# Tuning a nanobody against a molybdopterin synthase sulfur carrier

The target was the sulfur carrier subunit of molybdopterin synthase from Gammaproteobacteria, and the binder was a 124-residue nanobody.

Target sequence: MTALTVHCLGAFRDLGDSFTIDVDDVTVGAIRDEVSRHLLALNRSDLDGVLKRSIFAEGDELLKDHATVSGSEISLLPPVAGG

Starting nanobody: DVQLVESGGGLVQPGGSLRLSCAASGFTSSINMMSWFRQAPGKEREFIGAIIIDLDKAYYAVSEKGRFTISRDNSKNTLYLQMNSLRPEDTAVYYCAAKDPDTLHWDEEDMDYWGQGTLVTVSS

Folding the sequences together gives this model.
Amino acid sequence: MTALTVHCLGAFRDLGDSFTIDVDDVTVGAIRDEVSRHLLALNRSDLDGVLKRSIFAEGDELLKDHATVSGSEISLLPPVAGG
Amino acid sequence: DVQLVESGGGLVQPGGSLRLSCAASGFTSSINMMSWFRQAPGKEREFIGAIIIDLDKAYYAVSEKGRFTISRDNSKNTLYLQMNSLRPEDTAVYYCAAKDPDTLHWDEEDMDYWGQGTLVTVSS
Repeated sequence: MTALTVHCLGAFRDLGDSFTIDVDDVTVGAIRDEVSRHLLALNRSDLDGVLKRSIFAEGDELLKDHATVSGSEISLLPPVAGG
Repeated sequence: DVQLVESGGGLVQPGGSLRLSCAASGFTSSINMMSWFRQAPGKEREFIGAIIIDLDKAYYAVSEKGRFTISRDNSKNTLYLQMNSLRPEDTAVYYCAAKDPDTLHWDEEDMDYWGQGTLVTVSS
């Protein structure tokens, strides 16, 4: 298990500035799945569609779903709200 | 219509620098990502980096480590790619791309608009 801080932007700001997840697999795909489970636990599965369209970054580096996170913090970048 | 026009390519010696520009027109306020890609001879087009306009922040592919800087001039809808310490391996056609805001995925097939490209040749 690895503890990761997920920084919330845009549509995800309703969840707070950040939240922590615990993952066995530090790939972005596994992190996305764990974020979806976190949303379910908060009764916010209404954000799953936004999550599917969102991307992750570590610092200034964009990560594809098969990439791994090397640090302890990531940013969740949603598409533009509304529009 | 959205149009992207790259400029600033040319012949440069190894170790040199070059600044590429991408002039954008016809943008709506909904366009949120502008990107740079490149395609070297015989290779697939590869992502270099992007600016996410709402965040006013540039993001980069893993392979680009500090030699390239992306910036944007909001008043002119112009994207820049500053390339330093150029190597022969950087020889490629460089493309500007943009996408509608449905997703921030940055694969080549996700881009909605492409420029025609500008050639950069790094050779002595």

The site combined hydrophobic target residues (Ile55, Leu62, Leu77, Val80) with charged ones (Arg53, Asp60, Lys64). The nanobody's CDR3 loop lay across target Ile55, its CDR1 and CDR2 loops reached Val80, and its framework formed backbone hydrogen bonds with Asp60 and Leu62. Numbering is sequential along each chain, without an antibody scheme.

All structures and outcomes here were computed, not measured. Each round modified the reference, meaning the best design so far, and was compared with it.

## 1. H105Q/D107W

These CDR3 substitutions left predicted binding about the same, and the start remained the reference. Gln105 lost histidine's contact with target Ile55 and its hydrogen bond to the Lys52 backbone. Trp107 traded a salt bridge with target Lys64 for packing against Ile55, Leu63 and Lys64. The pose shifted, and gains may have offset losses.

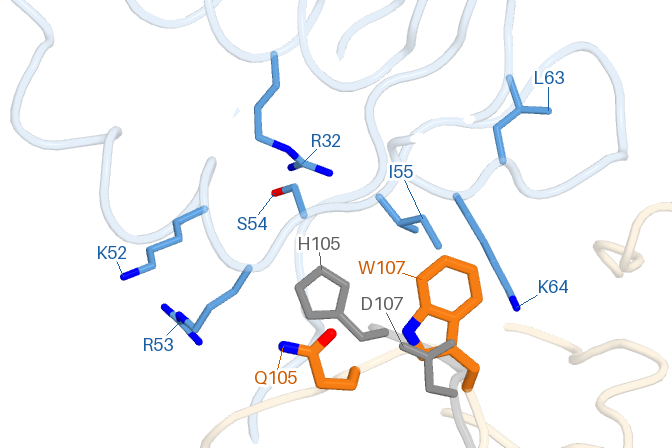
H105Q/D107W, with old side chains gray, new ones orange, and target residues including Lys52, Ile55, Leu63 and Lys64 blue. Each close-up shows one of several predicted models, with close polar atoms joined by dashes; the text follows the consensus of the predictions, so the two can differ.

## 2. N32T

With N32T in CDR1, predicted binding was stronger, and the variant became the reference. Both side chains rested against target Val80. Threonine's methyl group may suit that nonpolar neighbour better than asparagine's amide.

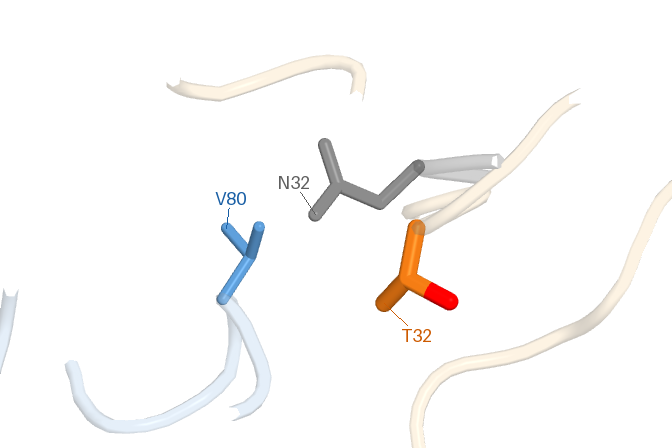
N32T beside target Val80.

## 3. W106E

W106E in CDR3 made predicted binding much weaker. Tryptophan had covered target Ile55, Leu62, Leu63 and Lys64, whereas the variant could not be placed reliably. Glutamate probably sacrificed that broad packing and brought a charge onto a largely hydrophobic patch.

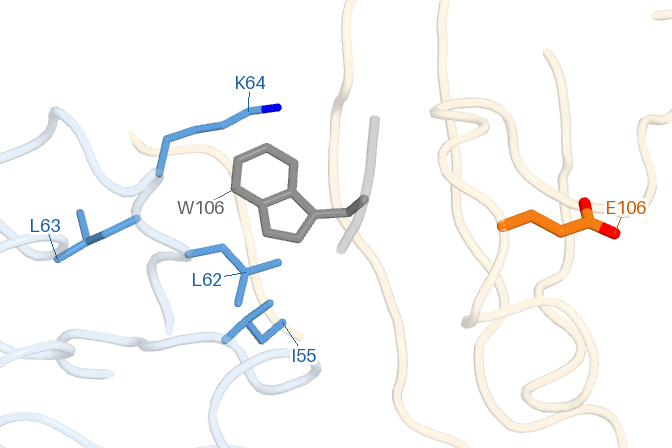
W106E laid onto the reference pose, with target Ile55, Leu62, Leu63 and Lys64.

## 4. M33E/D54T

This pair was expected to hurt greatly. Met33 in CDR1 had grazed target Ile55, and Asp54 in CDR2 had met target Val80. No dependable pose emerged. A charge near isoleucine could be costly, but either substitution might have been responsible.

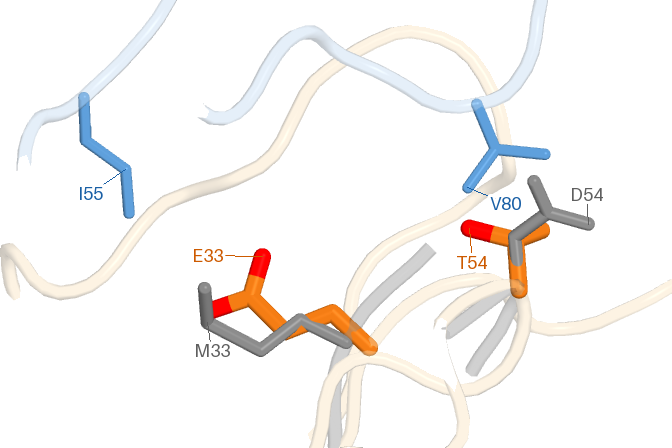
M33E/D54T superimposed on the reference pose, near target Ile55 and Val80.

## 5. D102Q

Predicted binding was weaker with D102Q in CDR3. Aspartate's backbone had hydrogen-bonded to target Arg53, while glutamine held no lasting contact. In the shifted pose, binder Leu104 lost its hold on target Arg53 and Ile55, and new packing against target Val80 and Leu77 apparently did not compensate.

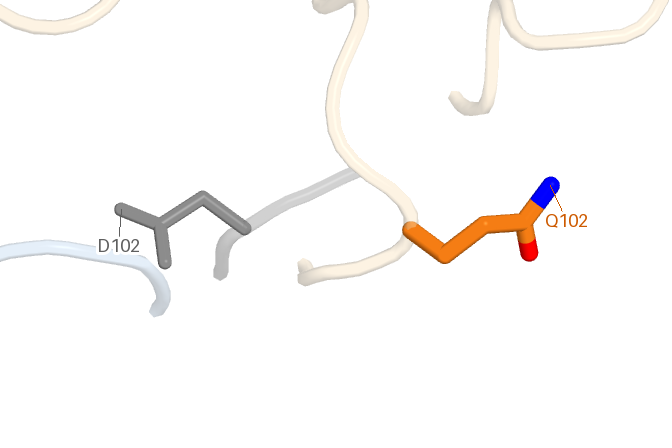
D102Q with the old binder laid onto the new pose, and no target residue near enough to draw.

## 6. Y59F/L104F

Together, Y59F and L104F weakened predicted binding sharply. Tyr59 in CDR2 had contacted target Ala57, Asp60, Leu62 and Leu77. Leu104 in CDR3 had nestled among target Ile55, Leu77, Pro78 and Pro79. With the new pose uncertain, the cause could have been the missing hydroxyl, the bulkier ring at 104, or both.

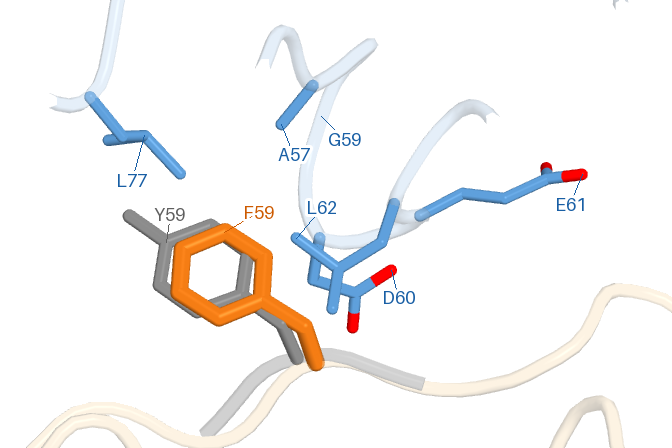
Y59F with target residues including Ala57, Asp60, Leu62 and Leu77.

## 7. P101V/L104V

Two valines in CDR3 gave much weaker predicted binding and no convincing pose. Pro101 had made no persistent contact, although it may have shaped the loop. At 104, valine may have been too short to reach the hydrophobic surface that leucine covered.

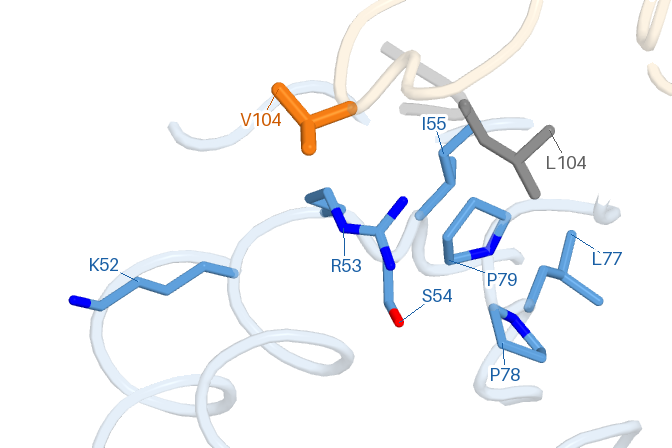
L104V among target residues including Arg53, Ile55, Leu77 and Pro79.

## 8. T103D/W106F

T103D/W106F in CDR3 was expected to help, and both substitutions entered the reference. Asp103 lay against target Arg53 as threonine had, and Phe106 kept tryptophan's partners, while framework Val62 lost contact with target Glu61. A negative charge near arginine may have been favorable, but neither substitution was tested alone.

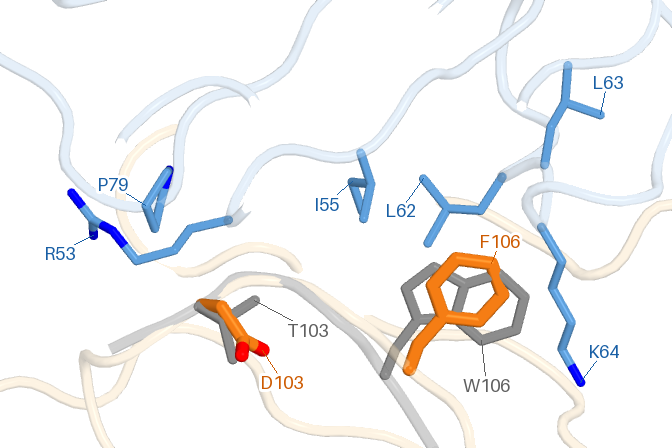
T103D/W106F with target residues including Arg53, Ile55, Leu62 and Lys64.

## 9. D102W/D103E

Predicted binding became far weaker with D102W/D103E. Both aspartates had engaged target Arg53, and the variant had no trustworthy placement. A large indole beside a lengthened acidic side chain may have crowded this stretch of CDR3.

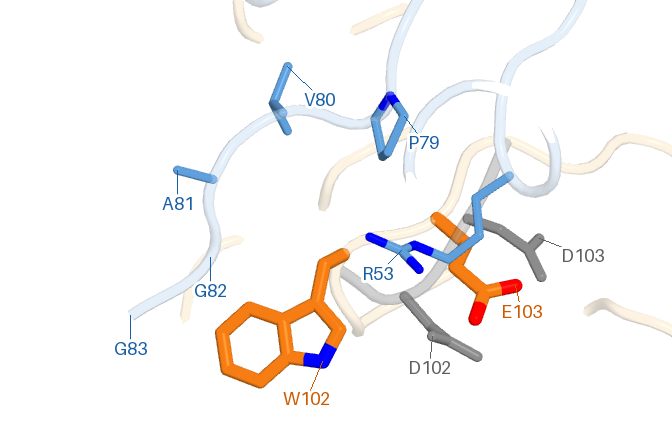
D102W/D103E near target Arg53 and Pro79 through Gly83.

## 10. I52W/L104F

Enlarging these two side chains was expected to hurt badly. Ile52 in CDR2 had brushed target Ile55 and Leu77, which binder Leu104 also contacted. Two aromatic rings may have overfilled that space, though the pose was too uncertain to tell.

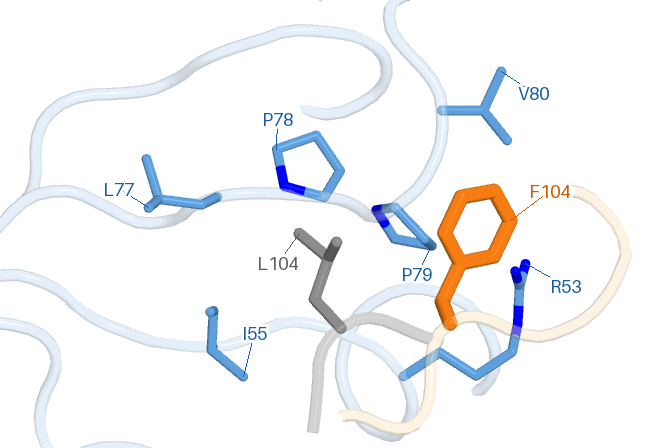
L104F laid onto the reference pose, with target residues including Ile55, Leu77 and Pro79.

## 11. A58Y/D102Y

The two tyrosines left predicted binding much weaker. Yet position 58 in CDR2 still skimmed target Asp60, position 102 kept its backbone hydrogen bond to target Arg53, and binder Val62 regained target Glu61. The contacts did not explain the loss.

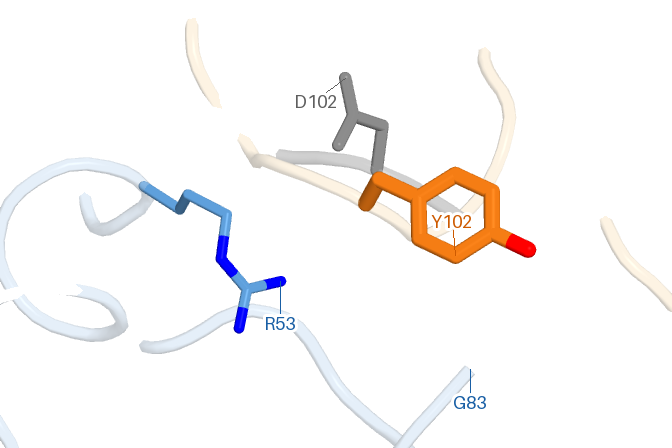
D102Y with target Arg53 and Gly83.

## 12. I52V/K57N

This CDR2 pair was expected to hurt substantially. Val52 lost isoleucine's light contact with target Ile55 and Leu77, while binder Leu55 settled against Leu77. Neither Lys57 nor Asn57 engaged the target consistently. Such modest changes did not account for so large an effect.

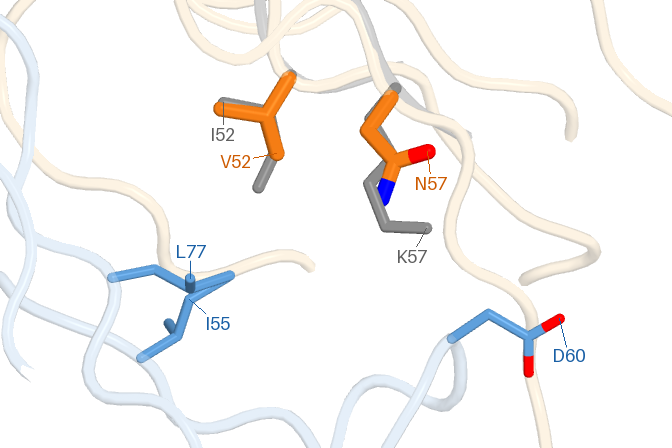
I52V/K57N with target Ile55, Asp60 and Leu77.

## 13. I52L/F106L

Much weaker predicted binding followed I52L/F106L, and no reliable complex was modelled. Leucine may have covered the target patch around Ile55 and Leu62 less fully than the ring of Phe106. Altered branching at binder position 52 could also have mattered.

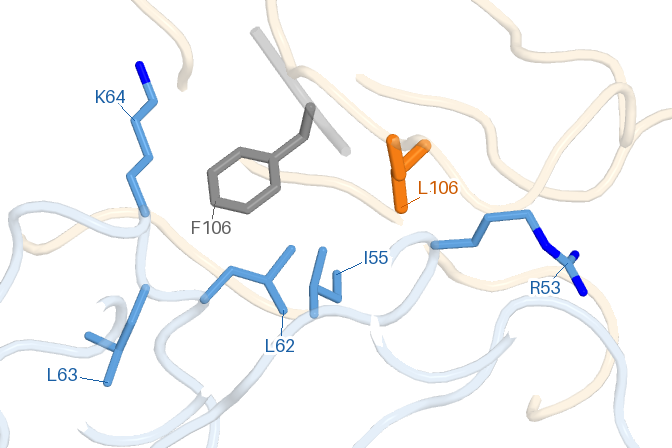
F106L superimposed on the reference pose, with target Arg53, Ile55, Leu62, Leu63 and Lys64.

## 14. L55M/F106M

With methionine at both positions, predicted binding was far weaker and the pose unresolved. Binder Leu55 in CDR2 had only grazed target Leu77, whereas Phe106 had packed broadly. A flexible chain may be a poor replacement for a flat ring, although this pair did not isolate that effect.

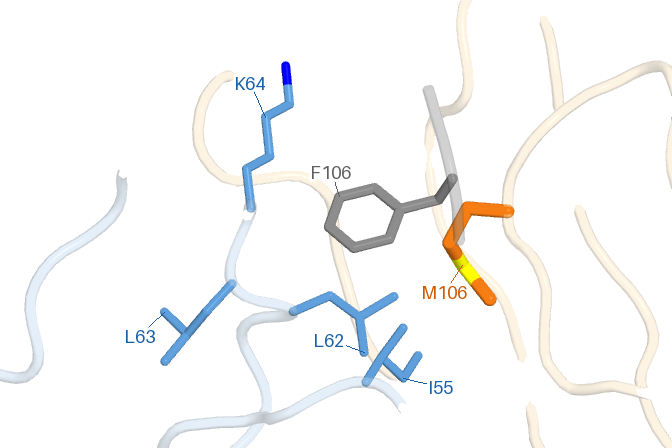
F106M beside target Ile55, Leu62, Leu63 and Lys64.

## 15. K57S/D103Y

K57S/D103Y was expected to hurt severely. Lys57 had lacked a regular partner, while Asp103 had leaned on target Arg53. Tyrosine may have been too bulky there, but no credible pose was available to separate the two effects.

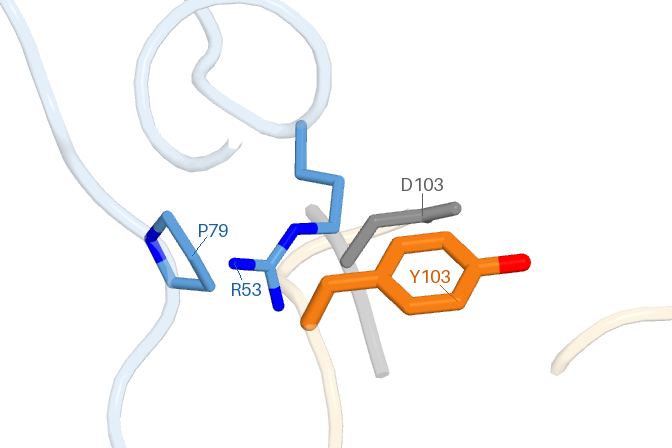
D103Y near target Arg53 and Pro79.

## 16. D103N/L104I

These substitutions greatly weakened predicted binding and left the placement in doubt. Asn103 removed a negative charge beside target Arg53. Ile104 moved a branch closer to the backbone, possibly disturbing both hydrophobic packing and the backbone hydrogen bond with that arginine.

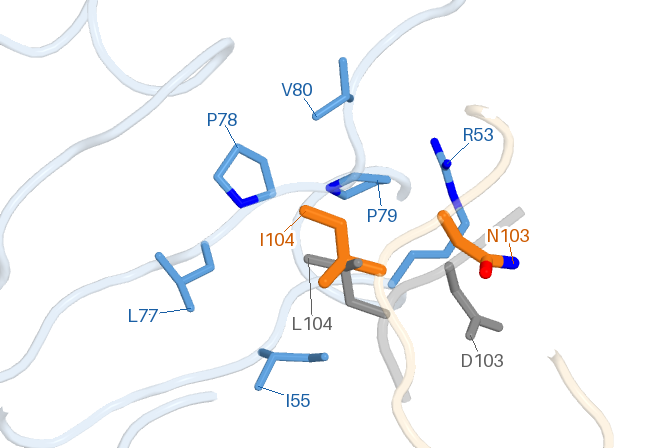
D103N/L104I with target residues including Arg53, Ile55, Leu77 and Pro79.

## 17. Y59M/L104F

For Y59M/L104F, predicted binding was much weaker, with no dependable pose. Met59 removed the ring that had lain against target Leu62 and Leu77. Phe104 had now fared poorly with three different companions, which suggested, without proving, that it fitted badly.

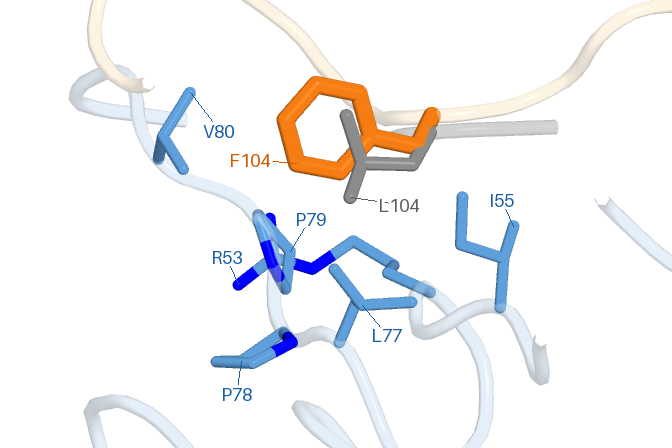
L104F among target residues including Ile55, Leu77, Pro78 and Pro79.

## 18. P101T/F106W

Predicted binding was stronger with P101T/F106W, which became the reference. Thr101, like proline, made no sustained contact, and Trp106 kept phenylalanine's partners. Binder Asp102 gained a salt bridge with target Arg53 and packing against Pro79. Meanwhile, that arginine lost its contact with binder Asp103 and its hydrogen bonds to the backbones of Asp102 and Leu104. Removing proline may have let CDR3 rearrange, but the larger ring could also have contributed.

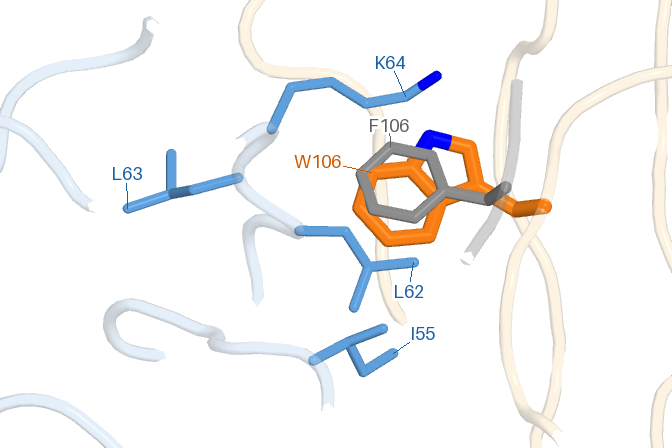
F106W with target Ile55, Leu62, Leu63 and Lys64.

## 19. D103T/M111F

This CDR3 pair was expected to help and was carried forward. Thr103 packed against target Arg53, which aspartate had by then only brushed. Neither methionine nor phenylalanine at 111 held a target contact, so any contribution there was probably indirect, perhaps through support of the loop.

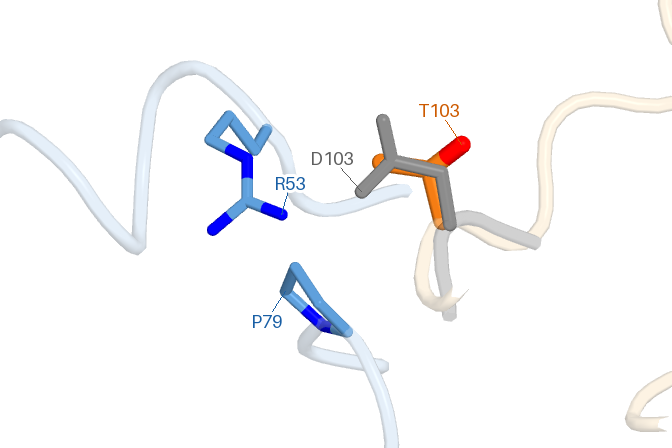
D103T beside target Arg53 and Pro79.

## The resulting design

The best design came from round 19, with much stronger predicted binding than the start. Positions 103 and 106 had returned to their starting residues, leaving N32T/P101T/M111F as the net change.

Final sequence: DVQLVESGGGLVQPGGSLRLSCAASGFTSSITMMSWFRQAPGKEREFIGAIIIDLDKAYYAVSEKGRFTISRDNSKNTLYLQMNSLRPEDTAVYYCAAKDTDTLHWDEEDFDYWGQGTLVTVSS

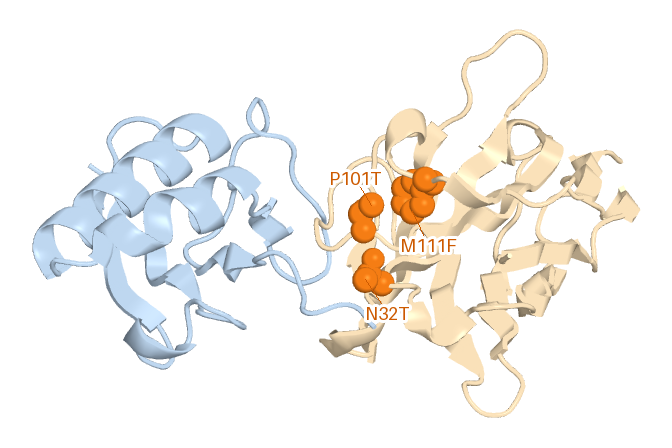
The whole final complex, with the target pale blue, the binder pale orange and the N32T/P101T/M111F side chains as orange spheres.

## What this target wants from a binder

The predictions favor an aromatic ring at binder position 106, over target Ile55 and Leu62 through Lys64. Tryptophan and phenylalanine both appeared in improved designs. They also favor keeping Leu104, which finally lay against target Ile55 and Val80, and Tyr59, against target Leu62 and Leu77, although these two were changed only in paired substitutions.

Around that core, the favored design paired binder Asp102 with target Arg53 and binder Asp107 with target Lys64, though the latter bridge was lost without net cost in round 1. Framework Tyr60 supplied backbone hydrogen bonds to target Asp60 and Leu62. Threonine was preferred to asparagine at 32, and a compact threonine or aspartate suited 103. Thr101 and Phe111 accompanied gains without steady contacts of their own.

The clearest substitutions to avoid were W106E and D102Q, each tested alone. Paired substitutions also argued against leucine or methionine at 106, large rings at 102 or 103, and replacing Ile52 or Leu104, even with chemically similar residues.